Side-chain swaps in a minibinder against a DUF4240 domain-containing protein

The target was a DUF4240 domain-containing protein, with this sequence: MTWADFWALTATLNGRATEANCHRLAKRLSRRPLPDITAFAEHHAEALYRLDQEQFGSLPVIGMTTETGGPFPQSGDSFLYARCAVVAAGRQTWENALADPAEFAPYTSLDYDGERLLYIPDEAYELATGKEWHRGTRYCYESFSNKEGWPHLRT

The starting minibinder had this sequence: RRLRRELVDEAEEFVRDLQEEGRDATDEDVAAFMRKNGLPVDVPFDVESYAETFNMAARGNLDALKALF

Modelled complex:
């Protein structure tokens, strides 16, 4: 599976990781050979891993302020969901965000709620096989896993 | 993702305890929660996100926990 194939499948989301859109992509993916599901999972994890950087995670949550009126910080999980929203928005948005934090910033809104994107490969596997898949991917998408993106955490 | 599920449960329980006691979380309370759950305490904006969210939730808005999870 090429990156172009990954983004073509991801276009099923129509730019938003809603429950319905994610389920529709999982159903389409489940009808493909198992190696396609595995390869999609690898690209999916890598796309999220590449966005796991301090320059994006240090941006504030849009629409929220602290008790003192300042910028509201992203948690590790809210940052993961923001990265999911960027991937769901498609290839152009993902490439733009990688090149410029200002392109990432709009996706820190909790209204995007990209969490459902995380489970697409697992749902597709379960639909195709009737089995739960406890797989690892080459890249870990959890926040702070990409140590090159977090130089202040490397000690 | 199994750590996330356990973390959510721990956070909800912690906030309910604060509500029952009628108090805000101290900086020490937040740091202890994060260390207990294996969260980094050296990512300042992540720590600040937890602190702000716990105090909002303890004041009656448990939905504020969505900013963490």
């Amino acid at each position: 599976m090429t990156w172009a194939d990954f983004w073509a499948l991801t276009a099923t989301l129509n730019g938003r990781a809603t429950e319905a859109n994610c389920h529709r992509l999982a159903k389409r993916l489940s009808r493909r050979p198992l190696p396609d599901i595995t390869a999609f999972a690898e690209h999916h994890a890598e796309a999220l891993y590449r966005l796991d950087q301090e320059q994006f995670g240090s941006l504030p949550v849009i629409g929220m302020t602290t008790e003192t009126g300042g910028p509201f910080p992203q948690s590790g999980d809210s940052f993961l969901y923001a990265r999911c929203a960027v991937v769901a928005a498609g290839r152009q948005t993902w490439e733009n965000a990688l090149a410029d934090p200002a392109e990432f910033a709009p996706y820190t809104s909790l209204d995007y709620d990209g969490e459902r994107l995380l489970y697409i490969p697992d749902e597709a596997y379960e639909l195709a096989t009737g089995k739960e898949w406890h797989r690892g991917t080459r890249y870990c998408y959890e926040s702070f896993s990409n140590k090159e993106g977090w130089p202040h955490l490397r000690t | 993702r199994r750590l996330r599920r356990e973390l959510v449960d721990e956070a909800e329980e912690f906030v309910r305890d604060l509500q029952e006691e009628g108090r805000d979380a101290t900086d020490e309370d937040v740091a202890a929660f994060m260390r207990k759950n294996g969260l980094p305490v050296d990512v300042p904006f992540d720590v600040e996100s937890y602190a702000e969210t716990f105090n909002m939730a303890a004041r009656g808005n448990l939905d504020a926990l969505k900013a963490l999870f």

All structures and binding outcomes described here came from computation, and none was measured.

The first variant carried R1Y and R4K. Relative to the running best, at this point the starting design, the swaps did not appreciably alter the predicted association. Binder R1, in the opening loop, had formed salt bridges with target D77 and E142, whereas tyrosine only grazed target Y119. In helix 1, K4 preserved the arginine's salt bridge to target E115. The lost ion pairs may have been worth little, as is common near solvent. Neither swap was kept.

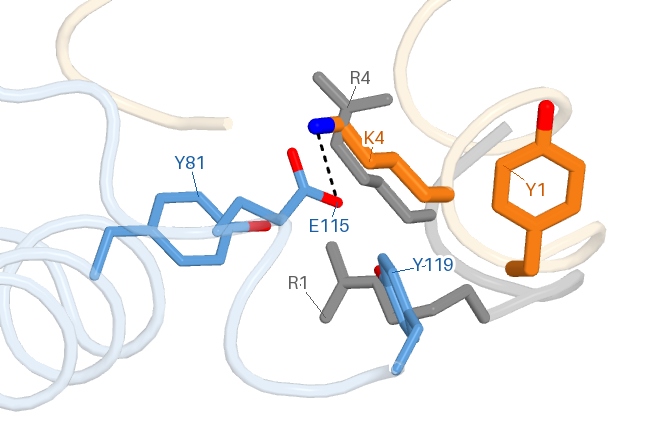
R1Y and R4K near target Y81, E115 and Y119, with the old binder laid onto the new pose, old side chains gray, new ones orange and target residues blue. In every panel, a dashed line is a polar contact in that particular model; some don't hold up in repeat predictions, and the text doesn't count them.

Variant 2 combined L3T and D46E, and its predicted binding outlook was positive. In helix 3, glutamate did what aspartate had done, lying against target S75 and F144 and hydrogen bonding to the backbone of G76. T3, in the opening loop, merely brushed target E115 and Y119. Elsewhere, binder R4 gained a salt bridge to target D113, and binder F45 reached target L153. Glutamate's extra methylene may have let the binder settle differently, though the swaps were not tested apart. This became the running best.

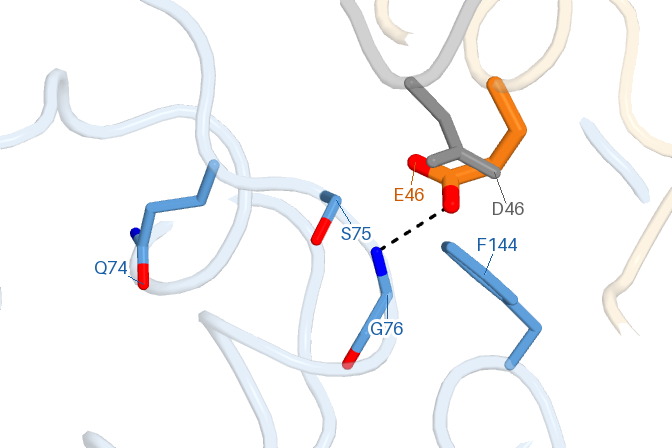
D46E beside target Q74, S75, G76 and F144.

Carrying M56Q and K66R, variant 3 was expected to attach to the target more firmly. The helix 3 methionine had touched target T66, E67 and F72, while glutamine retained only E67. In helix 4, arginine skimmed target L110 just as lysine had. An amide plausibly suited this largely polar loop, but the contacts did not explain the gain. Both swaps were carried forward.

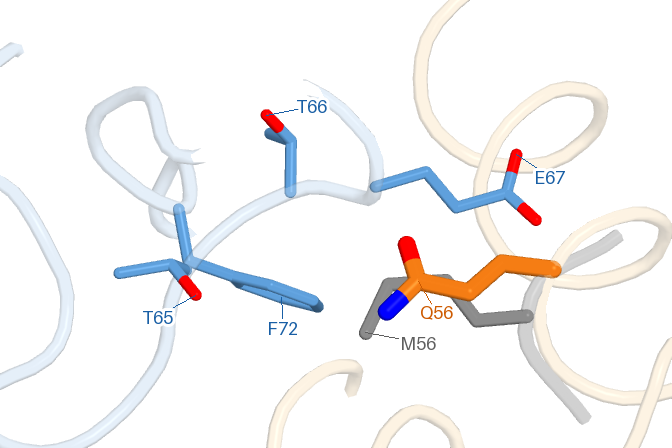
M56Q with target T65, T66, E67 and F72.

Variant 4, with F45W, E52R and D63E, was a stronger predicted binder than the running best. In helix 3, tryptophan met the same target residues as phenylalanine, F144, W150 and L153, offering that hydrophobic patch a broader ring. R52 rested against target T66, where the glutamate had lacked a steady partner, and put positive charge near an acidic loop. In helix 4, E63 made fuller contact with target M64. Any of these could have helped, and all three entered the running best.

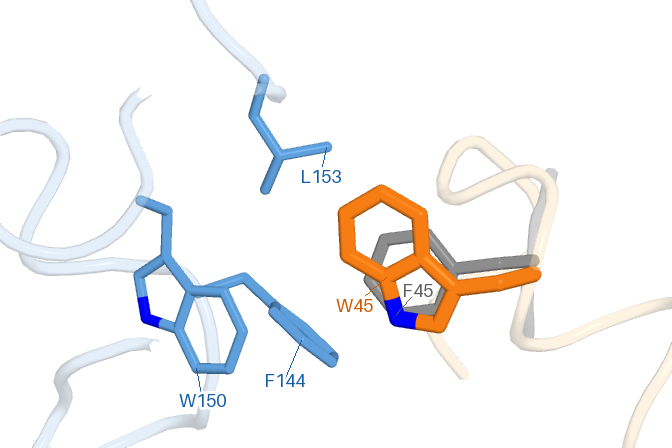
F45W against target F144, W150 and L153.

In variant 5, T53V and L68F weakened the modelled association relative to the running best. Binder T53 in helix 3 had leaned on target F72, and valine lost that contact despite its similar size. In helix 4, F68 kept the backbone hydrogen bond to target S75 and added contacts with F72 and S75. However, the salt bridge from binder R59 to target E67 disappeared, as did the contact of binder E63 with target M64. The new ring apparently did not make up for these losses, and the variant was dropped.

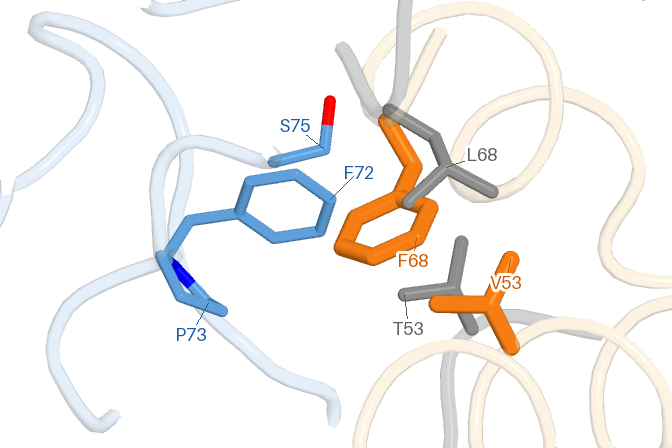
L68F and T53V near target F72, P73 and S75.

Variant 6 brought together E46D, L68V and F69Y, and its computed binding outlook was strongly negative. Previously, binder E46 had engaged target S75, G76 and F144, binder L68 had bonded through its backbone to S75, and the terminal F69 had lightly touched that area. The variant could not be placed reliably on the target, so there were no new contacts to interpret. The running best stood.

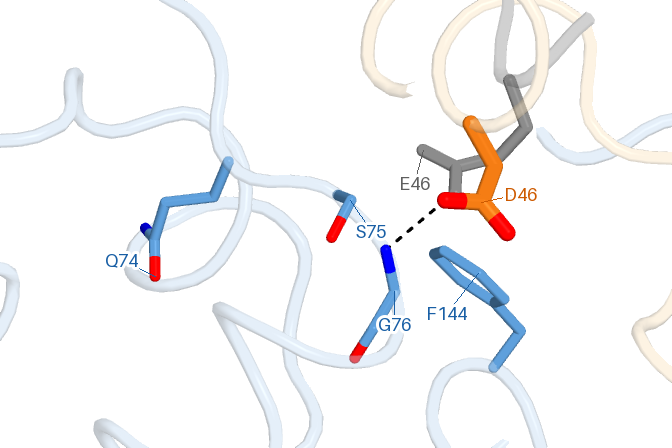
E46D with target Q74, S75, G76 and F144.

With E20R, L39R and L68F, variant 7 was predicted to attach far less firmly. Position 20 in helix 1 had no steady target contact with either side chain. Loop residue L39 had only grazed target D77, whereas arginine formed salt bridges with D77 and E142, and F68 spread over target F72, P73 and S75. Yet binder P40 lost target F144, and binder W45 lost target W150. The new ion pairs may have come at the expense of more valuable hydrophobic contact. The swaps were discarded.

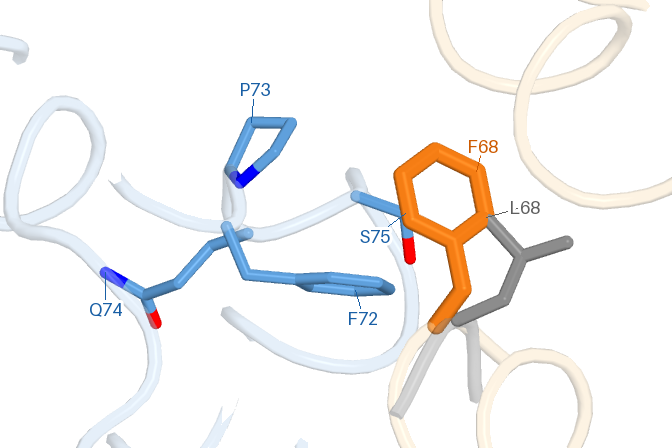
L68F beside target F72, P73, Q74 and S75.

Variant 8, bearing L39N and F69Y, was a much weaker binder in the model than the running best. Both original loop residues had sat at the fringe of the interface, L39 near target D77 and F69 near target S75, D77, S78 and Y81. No trustworthy pose emerged, leaving the decline unexplained by contacts. These hydrophobic residues may have supported the binder's own fold, and both stayed in place.

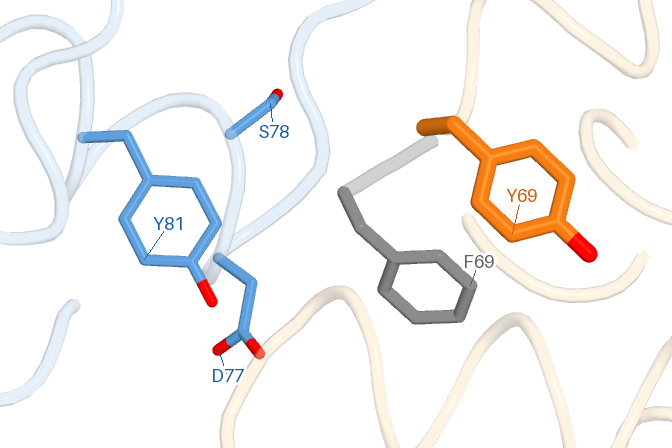
F69Y near target D77, S78 and Y81, with the variant laid onto the earlier design's pose.

In variant 9, S49N and L68F left the predicted association about level with the running best. Asparagine in helix 3 settled against target P73, which serine had hardly reached, and F68 again touched target F72 and S75. Binder R1 lost a hydrogen bond to target Y81. Phenylalanine at 68 was thus tolerable in this setting, but the added contacts brought no net benefit, and the running best was unchanged.

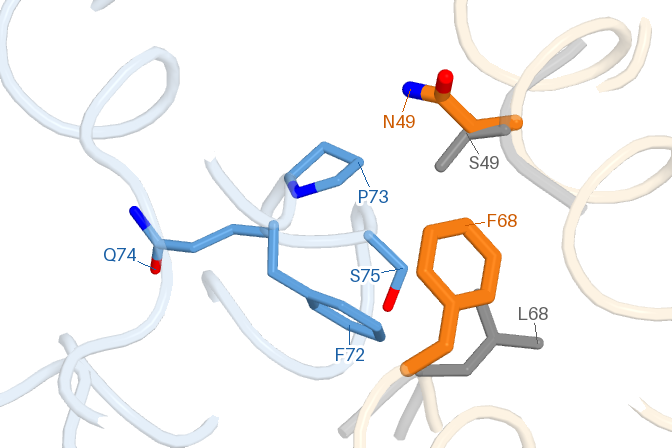
L68F and S49N with target F72, P73, Q74 and S75.

For variant 10, with L39R, V43N and L68F, the predicted binding outlook was sharply negative. R39 paired with target D77, and F68 lay against target F72 and S75. Loop residue V43 had nestled against target F144 and L153, which polar asparagine only skimmed. Binder P40 lost F144, as in the other L39R variant, and binder E46 lost its side contact with target S75. A loosened hold around F144 was a plausible cause. Nothing was kept.

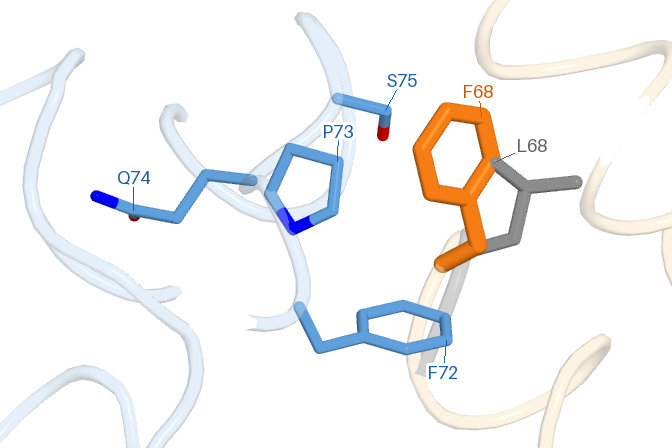
L68F next to target F72, P73, Q74 and S75.

Carrying S49N and N61D, variant 11 was modelled as attaching more firmly. The longer N49 again reached target P73, while loop position 61 had no steady partner before or after. Binder Q56 gained a hydrogen bond to the backbone of target T65. Since S49N had been neutral alongside L68F, either that ring had masked its benefit or D61 helped indirectly. This variant became the running best.

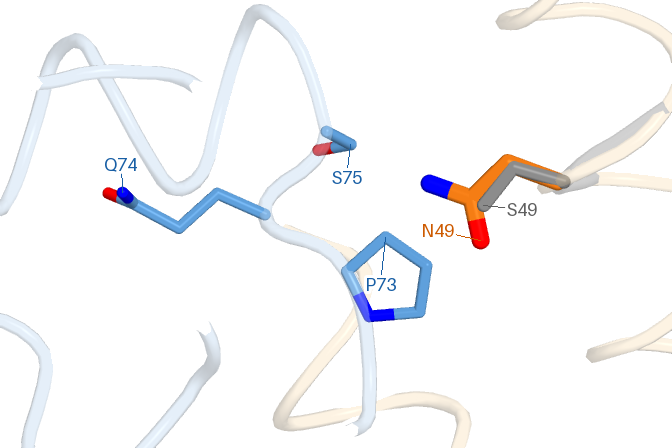
S49N beside target P73, Q74 and S75.

Variant 12, with V43M and F69R, was a far weaker predicted binder than the running best. Methionine kept valine's contact with target F144 but lost L153. R69 traded the phenylalanine's light contacts for a hydrogen bond to the backbone of target L110. Meanwhile, binder W45, E63 and A67 parted from target W150, M64 and L110, respectively. The binder seemed to sit less snugly at both ends of helix 3, and the swaps were dropped.

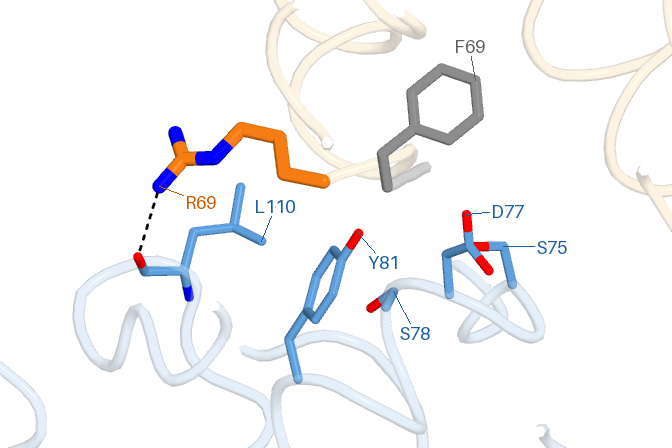
F69R with target S75, D77, S78, Y81 and L110.

Relative to the running best, E46H and N55H in variant 13 greatly weakened the computed association. H46 still touched target F144 and bonded to the G76 backbone, but no longer rested on S75. Position 55, also in helix 3, only brushed target E67 in either form. A rigid ring may have fitted less well than flexible glutamate, although the small contact change hardly accounted for so large a decline. Neither swap was retained.

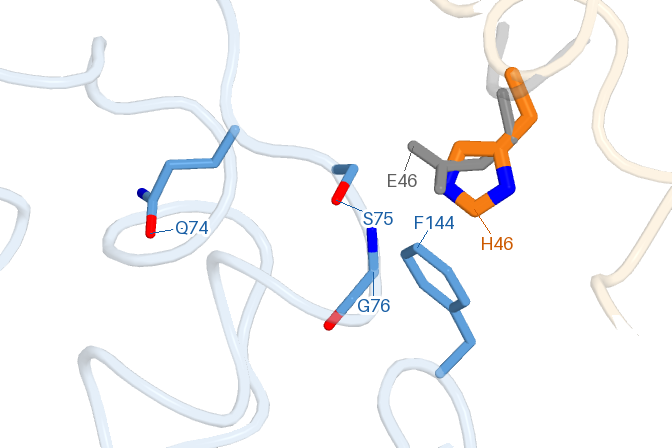
E46H near target Q74, S75, G76 and F144.

Variant 14 introduced R52V and R59K in helix 3, and its modelled binding outlook was strongly negative. Valine lost the arginine's contact with target T66. Lysine preserved the salt bridge to target E67 but not the close fit against it. Binder E63 and A67 also let go of target M64 and L110. Reach and shape therefore seemed to matter along with charge, and both arginines stayed.

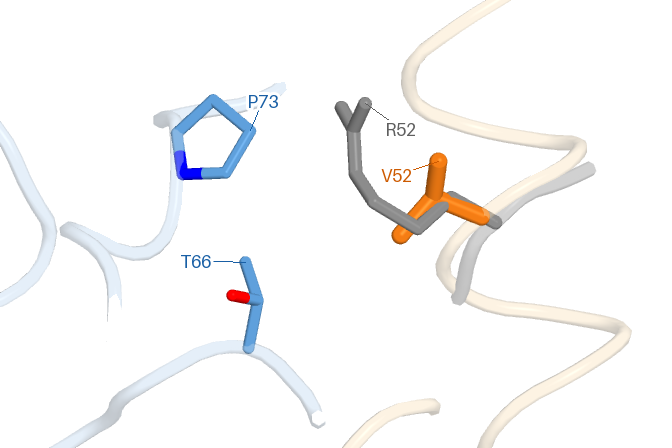
R52V with target T66 and P73.

With R1Q, E46Q and A64L, variant 15 was expected to attach much less firmly. Q1 gave up the salt bridge to target E142, though losing it had been tolerated in the first variant. Q46 kept the glutamate's contacts and added a hydrogen bond to the backbone of target Q74, but lacked its charge. In helix 4, alanine had fitted against target F72, which the larger leucine only grazed, and binder Q56 lost target T65 and T66. Crowding at 64 or the missing charge at 46 could have been responsible. The running best remained.

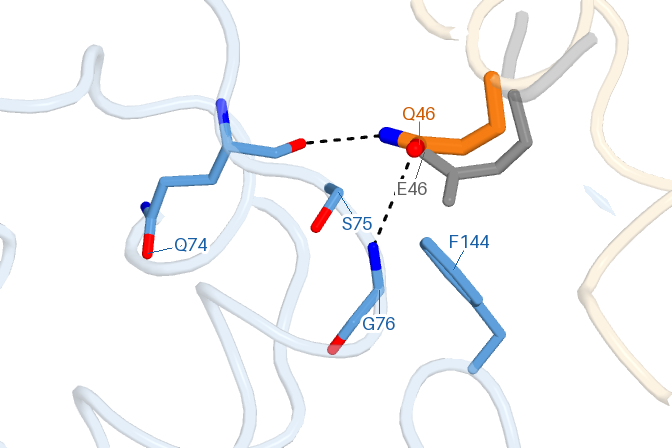
E46Q beside target Q74, S75, G76 and F144.

Set against the running best, variant 16, with L39F, V43A and E46D, was a far weaker predicted binder. F39 only brushed target D77, as leucine had. A43 lost target F144 and scarcely reached L153, while D46 kept F144 but lost target S75 and G76. Binder P40 also left F144. Shortening two side chains probably left this patch poorly covered, and the swaps were not kept.

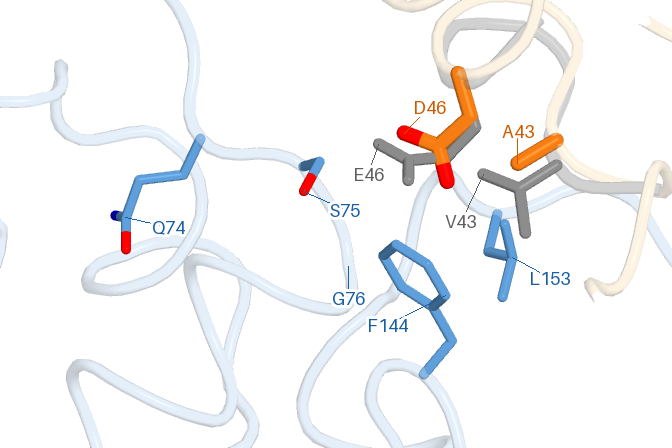
E46D and V43A with target Q74, S75, G76, F144 and L153.

The best design overall was variant 11, which carried L3T, F45W, D46E, S49N, E52R, M56Q, N61D, D63E and K66R. It was predicted to bind far better than the starting design, with a confidently modelled interface.

Its sequence was: RRTRRELVDEAEEFVRDLQEEGRDATDEDVAAFMRKNGLPVDVPWEVENYARTFNQAARGDLEALRALF

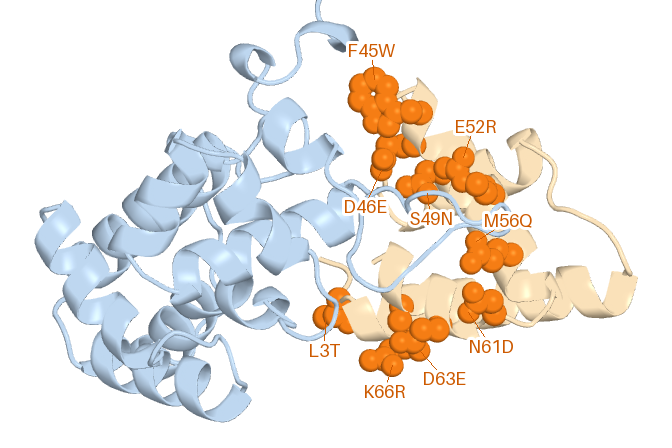
The final complex, with the target pale blue, the binder pale orange and side chains that differ from the start shown as orange spheres.

Because swaps always came in groups, the preferences at single positions remain inferences. The predictions favored covering target F144, W150 and L153 with binder P40, a compact hydrophobic valine at 43 and a large aromatic residue at 45. They favored glutamate at 46, against target S75, G76 and F144, since every variant that replaced it fared much worse. Along the target loop from M64 to P73, they favored long polar or charged side chains at binder 52, 56, 59 and 63, with arginine at 52 and 59, plus asparagine at 49. Target F72 was best served by binder T53 and the small A64 and A67. Binder R4 and the L68 backbone supplied further polar links, to target D113 and S75.

The predictions argued against replacing binder L39, V43 or F69, and showed no gain from a ring at 68. Above all, they disfavored designs that acquired a salt bridge or hydrogen bond while giving up hydrophobic contact around target F144 and W150.